# Fitting a minibinder to the prophage protein DUF1660

The target, the Flavobacteriaceae prophage protein DUF1660, posed a problem of mixed chemistry. Its site combined a largely greasy helical surface with polar strand and loop residues, and had charges of both signs around its edges. A binder had to cover the hydrocarbon without burying polar groups that would be left with no partner.

Target sequence, possibly a single domain: MKKVFCNIFGHHYTVSKKVTSHIKEYKCVHCNKEVTTDVSGNLSILTPELQDINRTLENLYQKRHRIA

Starting 78-residue minibinder: NSKKMSEEEVEEQVYLILLEFILKMVKAAENGGSKEELEKLKEEFKEKIRELARDNGADEESYVDFFEEVFELFMAQL

Modelled complex:
């Protein structure tokens, strides 16, 4: 049902993680497909490699904004 | 076009440049990239940071220092 629903109606993404104010991770509420902001500002599949990079960017962003 | 980004917009563009930089650094390291190849990639992306900051009247030195810190963090994990 979940995959068939998304094939017919498209994915419905909500933010699952803020990496920076602009770079985010998203998850489809129906099928749980995960995507993230890519280098062009569009959405691409959230691979394990991109998850690791996003963790690094998140830490850098928080260090510059949260502690200062 | 004479569009200038705000400081917040410049910073977010810096994070997009960093995303691309880290992706390319990982790829180069996986392919057995030498220190010289990684340094060339660093200089390429450092210039992108300089141009972005300069074109928008932002603090070029601050962003270049931040970029250098990111490069050093990546190198420490190799």
């Amino acid at each position: 049902m979940k995959k068939v629903f998304c094939n017919i109606f498209g994915h419905h993404y909500t933010v699952s993680k803020k990496v920076t104010s602009h770079i985010k991770e998203y998850k489809c509420v129906h099928c749980n497909k995960e995507v993230t902001t890519d280098v062009s500002g569009n959405l691409s599949i959230l691979t394990p490699e991109l998850q690791d990079i996003n963790r690094t960017l998140e830490n850098l962003y928080q260090k510059r904004h949260r502690i200062a | 076009n004479s569009k200038k980004m705000s400081e917040e917009e410049v910073e977010e563009q810096v994070y997009l440049i960093l995303l691309e930089f880290i992706l390319k650094m990982v790829k180069a390291a996986e392919n057995g990239g030498s220190k010289e190849e990684l340094e060339k990639l660093k200089e390429e992306f450092k210039e992108k940071i300089r141009e972005l900051a300069r074109d928008n009247g932002a603090d070029e030195e601050s962003y270049v220092d931040f970029f250098e810190e990111v490069f050093e963090l990546f190198m420490a994990q190799l």

All structures here were computed, and the effect of each sequence change was inferred from those predictions rather than measured.

In the starting model, binder helix 1 lay across the site, with helix 3 touching the target's L60 and R64. Each mutant was made from the running best and compared with it. Edits always refer to the binder.

## 1. Positions 11 and 23

Changing E to M at position 11 and L to I at position 23 was predicted to impair binding severely. On helix 1, E11 had formed a salt bridge with the target's R64 and a hydrogen bond to H65, while L23 had rested on the target's L50 and I53. Methionine has no charge and isoleucine branches closer to the backbone, so either could have hurt. The mutant had no reliable placement on the target.

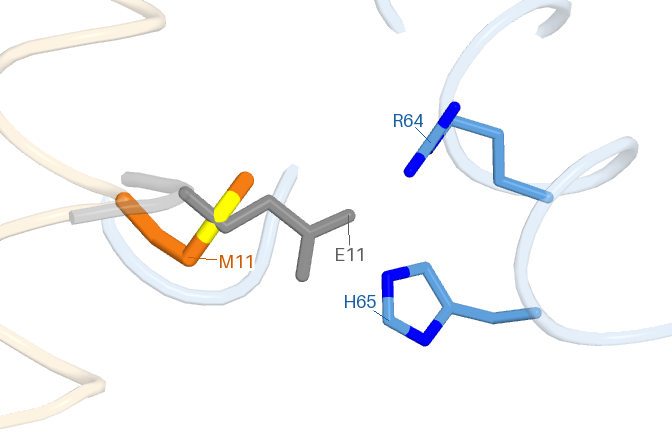
E to M at position 11, overlaid on the earlier pose near R64 and H65, with the old side chain gray, the new one orange and target residues blue. The close-ups each come from a single predicted structure, whose polar contacts are dashed; the discussion ignores those that don't recur across predictions.

## 2. Positions 20 and 23

With E to R at position 20 and L to I at position 23, predicted affinity decreased sharply. E20, on helix 1, had leaned on the target's V39, and arginine reversed its charge. No trustworthy pose emerged. Isoleucine at position 23 was shared with mutant 1, making it a suspect, though it was never tested alone.

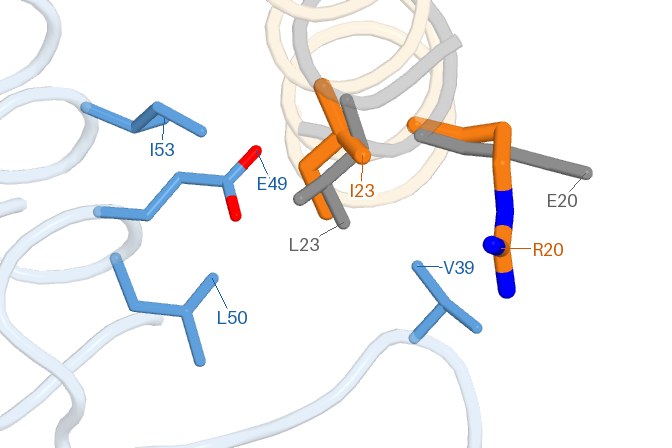
L to I at position 23 and E to R at position 20, beside the target's V39, E49, L50 and I53.

## 3. Positions 11, 19 and 69

E to Q at position 11, L to P at position 19 and E to N at position 69 were together expected to reduce affinity greatly. L19 had sat mid-interface against the target's D38, V39, I53 and L57, and proline there probably disrupted helix 1. Glutamine also removed the charge facing the target's R64, while E69 on helix 3 had had no steady contact to lose. The complex could not be modelled confidently.

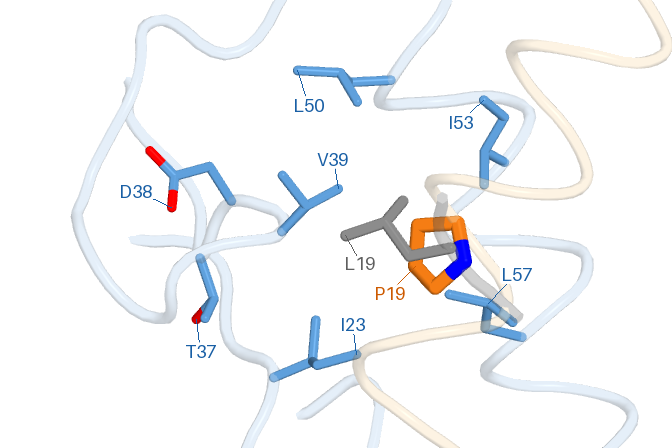
L to P at position 19, overlaid on the earlier pose near the target's D38, V39, I53 and L57.

## 4. Positions 11 and 66

Predicted binding was greatly reduced by E to Q at position 11 with F to Y at position 66. Glutamine can hydrogen bond but cannot form a salt bridge with the target's R64. Tyrosine added a hydroxyl to a helix 3 ring that had lain against the target's L60 and R64. With no dependable pose, the two effects could not be separated.

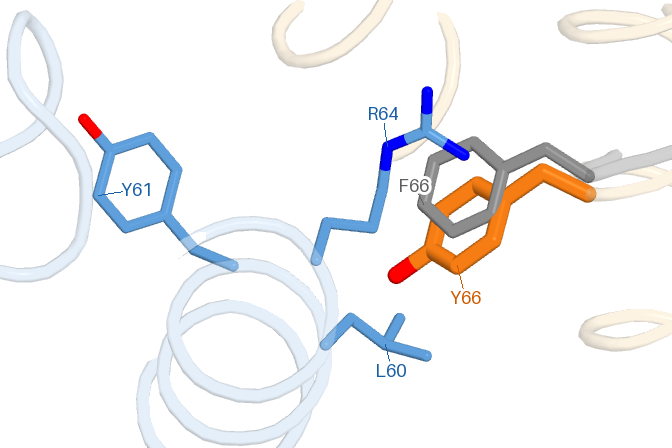
F to Y at position 66, overlaid on the earlier pose near the target's L60, Y61 and R64.

## 5. Positions 16 and 19

L to F at position 16 and L to K at position 19 were predicted to improve binding. On helix 1, L16 had touched only the target's I23, whereas the broader F16 also covered H22, T37 and V39. K19 gave up the target's D38 and I53, but laid its hydrocarbon stem along I23, V39 and L57 and hydrogen bonded to T36, N54 and the backbone of T37. Lysine thus seemed to suit a spot with greasy walls and a polar end.

Elsewhere, the binder's K27 gained a salt bridge with the target's E49, and L23 slipped off the target's L50. Neither edit could be credited alone, and both were carried forward as the running best.

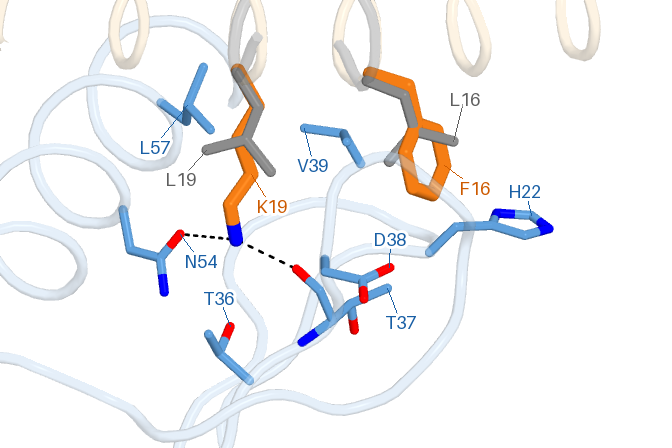
L to K at position 19 and L to F at position 16, among the target's H22, T36, T37, V39, N54 and L57.

## 6. Positions 18 and 66

The pairing of L to D at position 18 and F to Y at position 66 was predicted to destabilize the complex strongly. L18 on helix 1 had grazed the target's L57, and D18 put a charge beside both L57 and L60, probably a poor setting for it. Y66 lost the target's R64 and only brushed L60. The binder's L73 gained contact with that leucine, apparently too little to compensate.

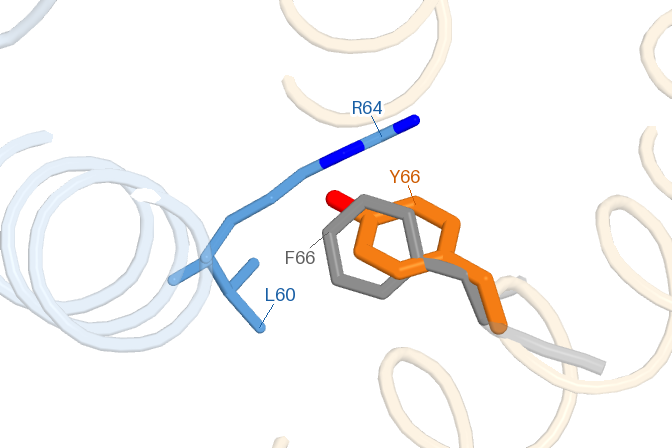
F to Y at position 66, next to the target's L60 and R64.

## 7. Positions 15 and 19

Predicted affinity fell steeply with Y to H at position 15 and K to I at position 19. Y15 on helix 1 had lain against the target's T20 and Y61, and histidine offered a smaller, more polar ring. Isoleucine lacked both the reach and the hydrogen bonding of K19. No convincing pose remained to show which mattered more.

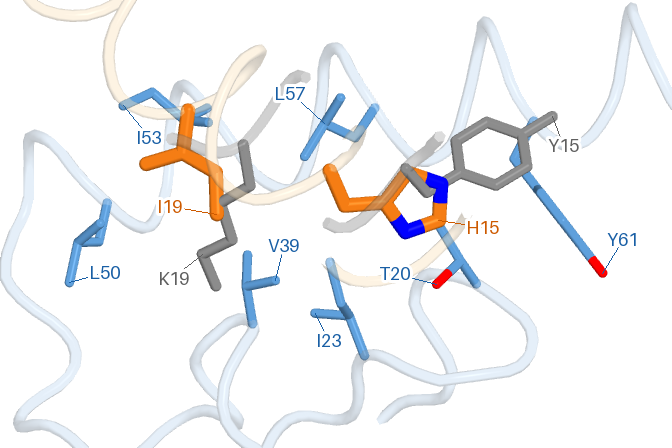
K to I at position 19 and Y to H at position 15, near the target's T20, I23, V39, L57 and Y61.

## 8. Positions 11 and 19

E to K at position 11, combined with K to I at position 19, was expected to reduce affinity drastically. The first edit placed a positive charge where the target's R64 might repel it, and the second again removed the group that had bonded to the target's T36, T37 and N54. The binder's placement was too uncertain to read new contacts.

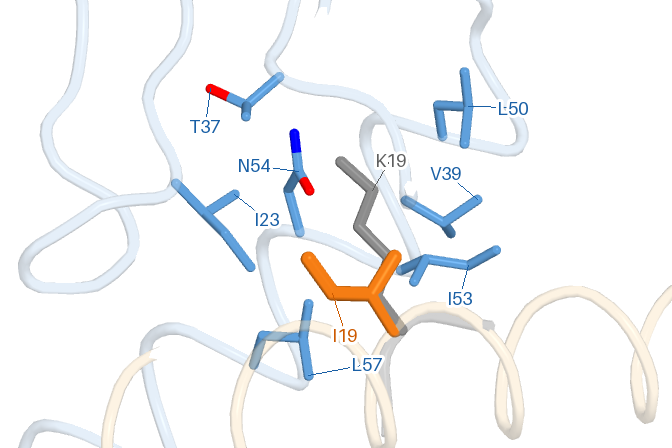
K to I at position 19, overlaid on the earlier pose near the target's I23, T37, V39, N54 and L57.

## 9. Positions 20 and 23

E to Q at position 20 and L to E at position 23 were predicted to impair binding heavily. Q20 kept the contact with the target's V39. E23 sat against the target's L50 and I53, where leucine had touched I53, and the cost of shielding a carboxylate from water offered a plausible explanation. The binder's K19 also lost its hydrogen bond to the target's T36.

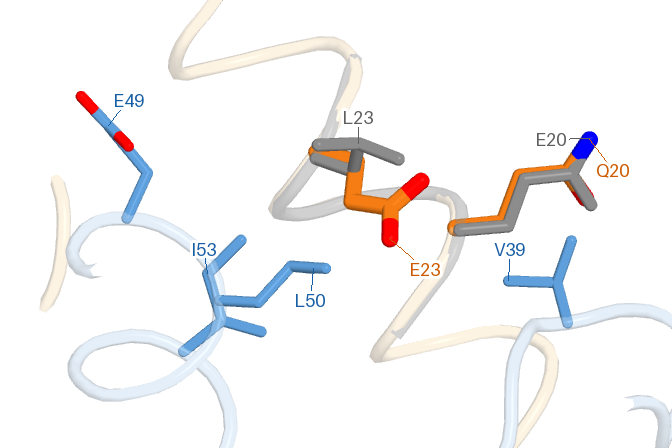
L to E at position 23 and E to Q at position 20, beside the target's V39, E49, L50 and I53.

## 10. Positions 19 and 62

After K to V at position 19 and S to Q at position 62, predicted binding was much reduced. S62 on helix 3 had only skimmed the target's R64, so the central edit was the likelier cause. Like isoleucine, valine is short and beta-branched, and probably could not fill the channel between the target's V39 and L57. There was no reliable pose to confirm this.

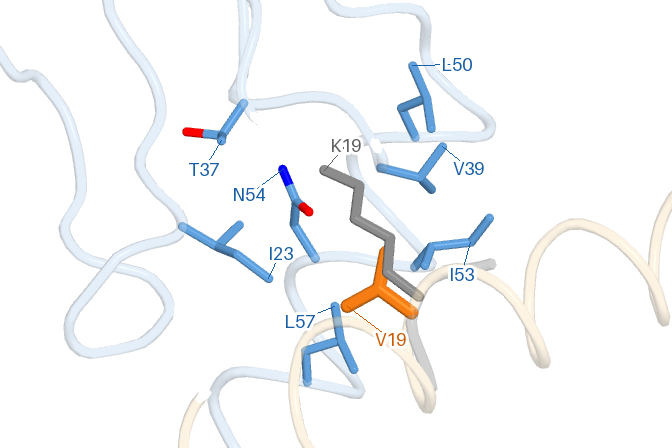
K to V at position 19, overlaid on the earlier pose near the target's I23, T37, V39, N54 and L57.

## 11. Positions 16 and 73

F to Y at position 16 and L to W at position 73 brought a large decrease in predicted affinity. Y16 touched the same target residues as F16: H22, I23, T37 and V39. On helix 3, a glancing contact from L73 to the target's L60 gave way to W73 resting on the target's T56. A poorly accommodated hydroxyl or a bulky indole might have been responsible, but the contacts did not explain the drop.

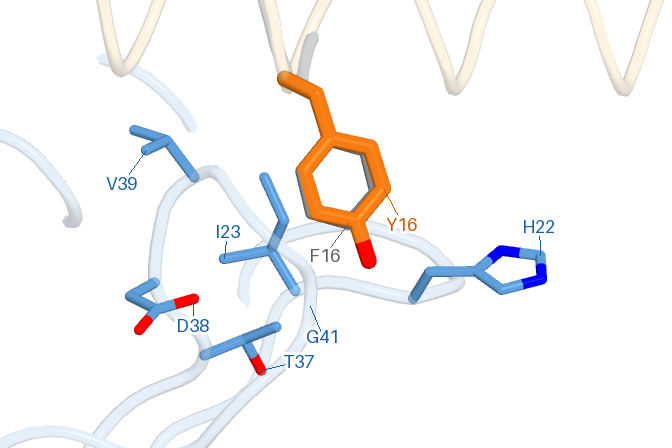
F to Y at position 16, among the target's H22, I23, T37 and V39.

## 12. Positions 11 and 15

Together, E to R at position 11 and Y to F at position 15 were predicted to destabilize the complex severely. Arginine replaced the salt bridge to the target's R64 with a likely repulsion, while phenylalanine merely removed a hydroxyl from the ring by the target's T20 and Y61. As with every mutant lacking E11, no credible pose was found, which cast more suspicion on the charge reversal.

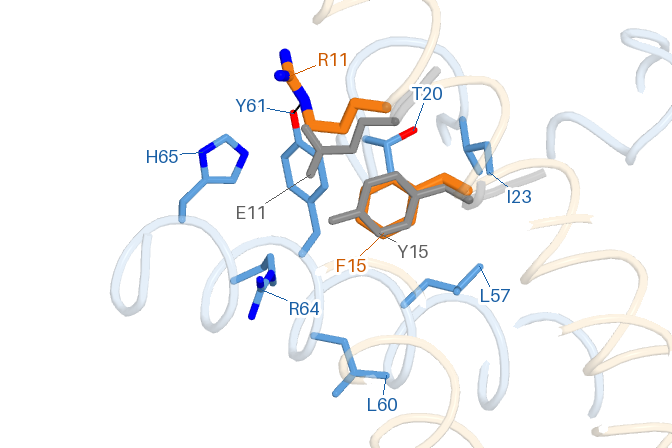
Y to F at position 15 and E to R at position 11, near the target's T20, Y61, R64 and H65.

## 13. Positions 19 and 30

Predicted binding was essentially unchanged by K to M at position 19 and E to K at position 30. M19 lost lysine's hydrogen bonds but lay along the target's I23, D38, V39 and L57, suggesting that a long, unbranched chain supplied much of what this spot needed. Farther along helix 1, K30 turned a like-charge encounter with the target's E49 into a salt bridge, but the binder's K27 lost its own. The binder's E11 and L23 gained packing on the target's R64 and L50, respectively. Gains and losses may have cancelled, and neither edit was kept.

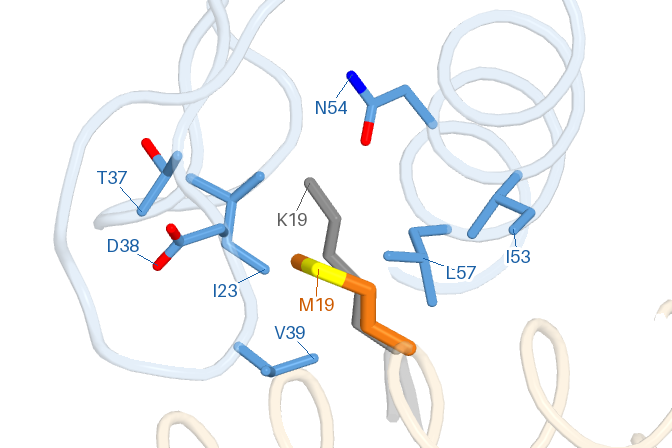
K to M at position 19, among the target's I23, D38, V39 and L57.

## 14. Positions 12, 15 and 26

Three helix 1 edits, E to F at position 12, Y to M at position 15 and V to Y at position 26, were expected to reduce affinity greatly. E12 had touched the target's H22 and V26 its E49, and large rings may have crowded both spots. Methionine meanwhile removed the ring beside the target's T20 and Y61. The model could not place the binder with any certainty.

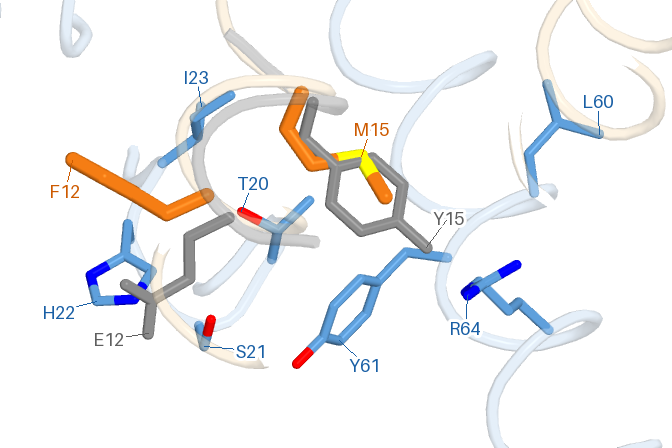
Y to M at position 15 and E to F at position 12, near the target's T20, S21, H22 and Y61.

## 15. Positions 12, 20 and 30

Predicted affinity decreased sharply with E to S at position 12, E to I at position 20 and E to R at position 30. S12 still met the target's H22, but I20 lost V39 and R30 only grazed E49. The binder's F16 also came away from the target's H22 and T37, and K19 from V39. Although binder residues Y15 and L18 gained the target's L57, and L23 its L50, the pattern suggested a looser hold on the loops and strand.

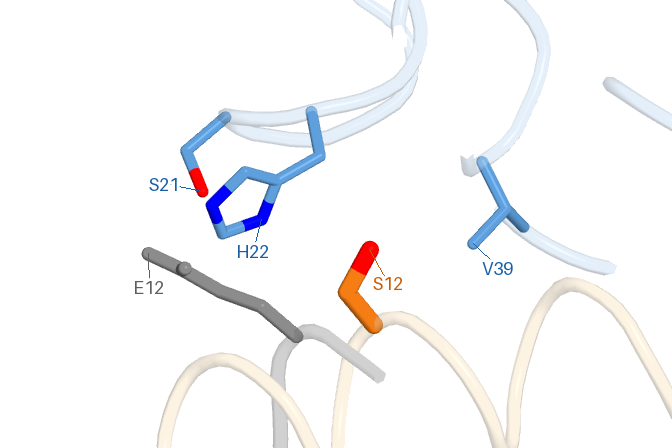
E to S at position 12, beside the target's S21, H22 and V39.

## 16. Positions 15 and 26

Y to M at position 15 with V to A at position 26 was predicted to impair binding greatly. M15 kept the target's T20 and Y61 and added L57, while the binder's L23 regained the target's L50. However, the smaller A26 scarcely reached the target's E49, and K27 lost its salt bridge there. A flexible chain may have been a poor substitute for a flat ring, or the weakened grip on E49 may have been to blame.

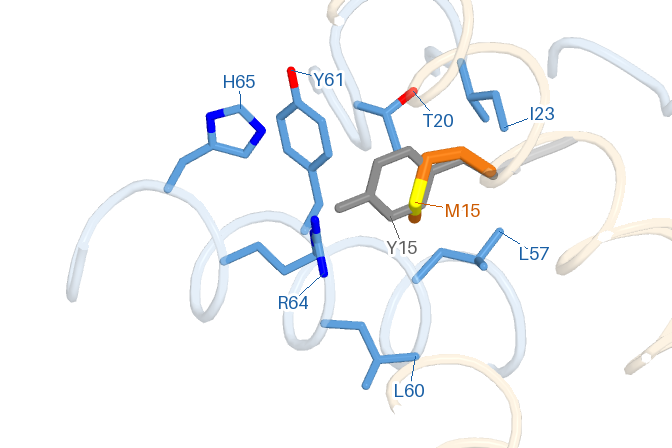
Y to M at position 15, near the target's T20, L57 and Y61.

## 17. Positions 15, 22 and 26

Y to F at position 15, I to L at position 22 and V to T at position 26 were expected to enhance affinity. F15 retained the target's T20 and Y61 and extended to L57, L60 and R64, perhaps because the ring settled more easily into greasy surroundings without its hydroxyl. Also on helix 1, L22 spread from the target's I53 to T56 and L57. T26 kept valine's contact with the target's E49 while offering it a more polar neighbor.

All three edits entered the running best, with their individual shares unknown. The presence of F15 here strengthened the case against R11 in mutant 12.

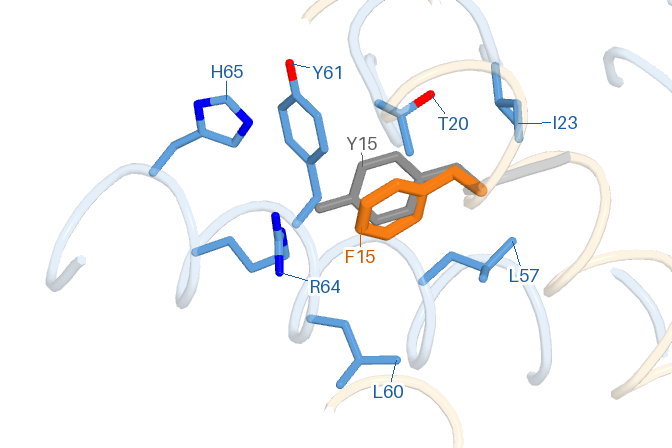
Y to F at position 15, among the target's T20, L57, L60, Y61 and R64.

## 18. Positions 19, 23 and 66

Predicted binding was reduced by K to Q at position 19, L to Q at position 23 and F to L at position 66. Q19 still hydrogen bonded to the target's N54 and T37 backbone and touched L57, but traded T36, I23 and V39 for L50. Q23 set a polar amide against the target's L50 and I53, while L66 preserved the contacts with L60 and R64. The binder's L22 lost the target's T56 and L57, and K27 lost its salt bridge. These losses apparently outweighed new contacts from the binder's F16, L18 and E69.

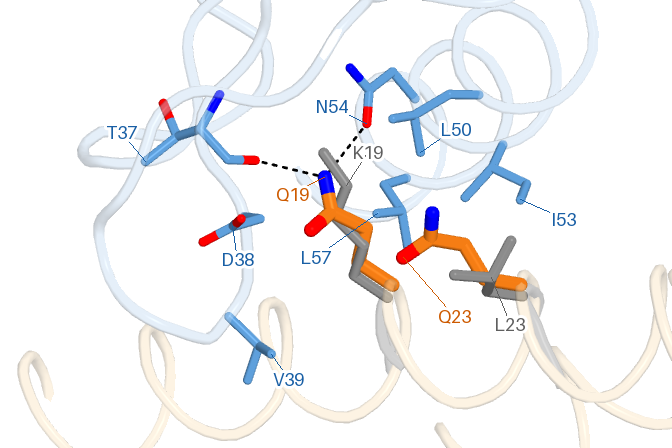
K to Q at position 19 and L to Q at position 23, near the target's T37, L50, I53, N54 and L57.

## 19. Positions 30, 44 and 51

Changing E to K at positions 30, 44 and 51 left predicted affinity about the same. Positions 44 and 51, on helix 2, had no steady target contact before or after. K30 formed a salt bridge with the target's E49 while K27 lost one, as in mutant 13, so the two lysines seemed to take turns with a single partner. These edits were not carried forward.

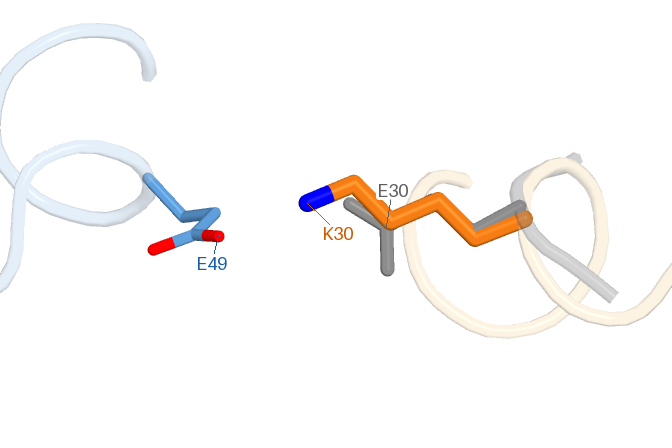
E to K at position 30, beside the target's E49.

## What this target wants from a binder

The best design overall was mutant 17, which combined F15, F16, K19, L22 and T26. Its interface was modelled confidently, and its predicted binding was greatly improved over the start.

Final sequence: NSKKMSEEEVEEQVFFILKEFLLKMTKAAENGGSKEELEKLKEEFKEKIRELARDNGADEESYVDFFEEVFELFMAQL

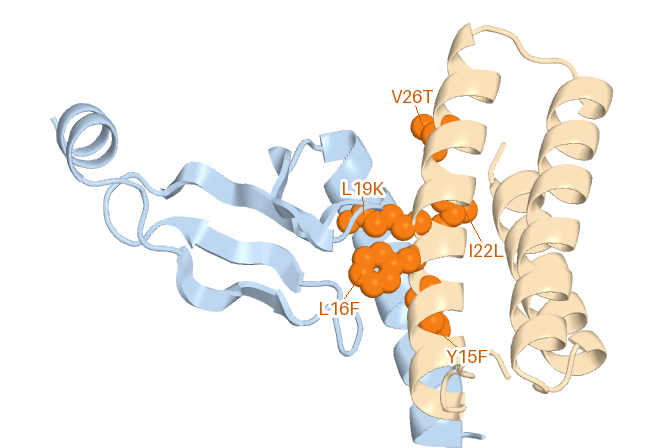
The final complex, with the target pale blue, the binder pale orange and side chains that differ from the start as orange spheres.

Because edits came in groups, each preference was an inference. The predictions favored a hydrophobic stripe on binder helix 1, with phenylalanine at position 15 by the target's L57, L60 and Y61, phenylalanine at position 16 over its I23 and V39, and leucines at positions 22 and 23 on its I53. From helix 3, the binder's F66 and V70 covered the target's L60. Position 19 favored a long, unbranched side chain, either lysine reaching the target's T36, T37 and N54 or, in one comparable mutant, methionine.

At the edges, the predictions favored keeping the binder's E11 against the target's R64 and H65, E12 by its H22 and E20 by its V39. The binder's T26 and K27 met the target's E49, and a second lysine nearby brought no evident gain.

The changes to avoid, judging by the predictions, were removing the negative charge at position 11, putting proline or beta-branched residues at position 19, and placing polar groups at positions 18 or 23 against the target's greasy helical face. Tyrosine at positions 16 or 66 also appeared only in mutants with much weaker predicted binding.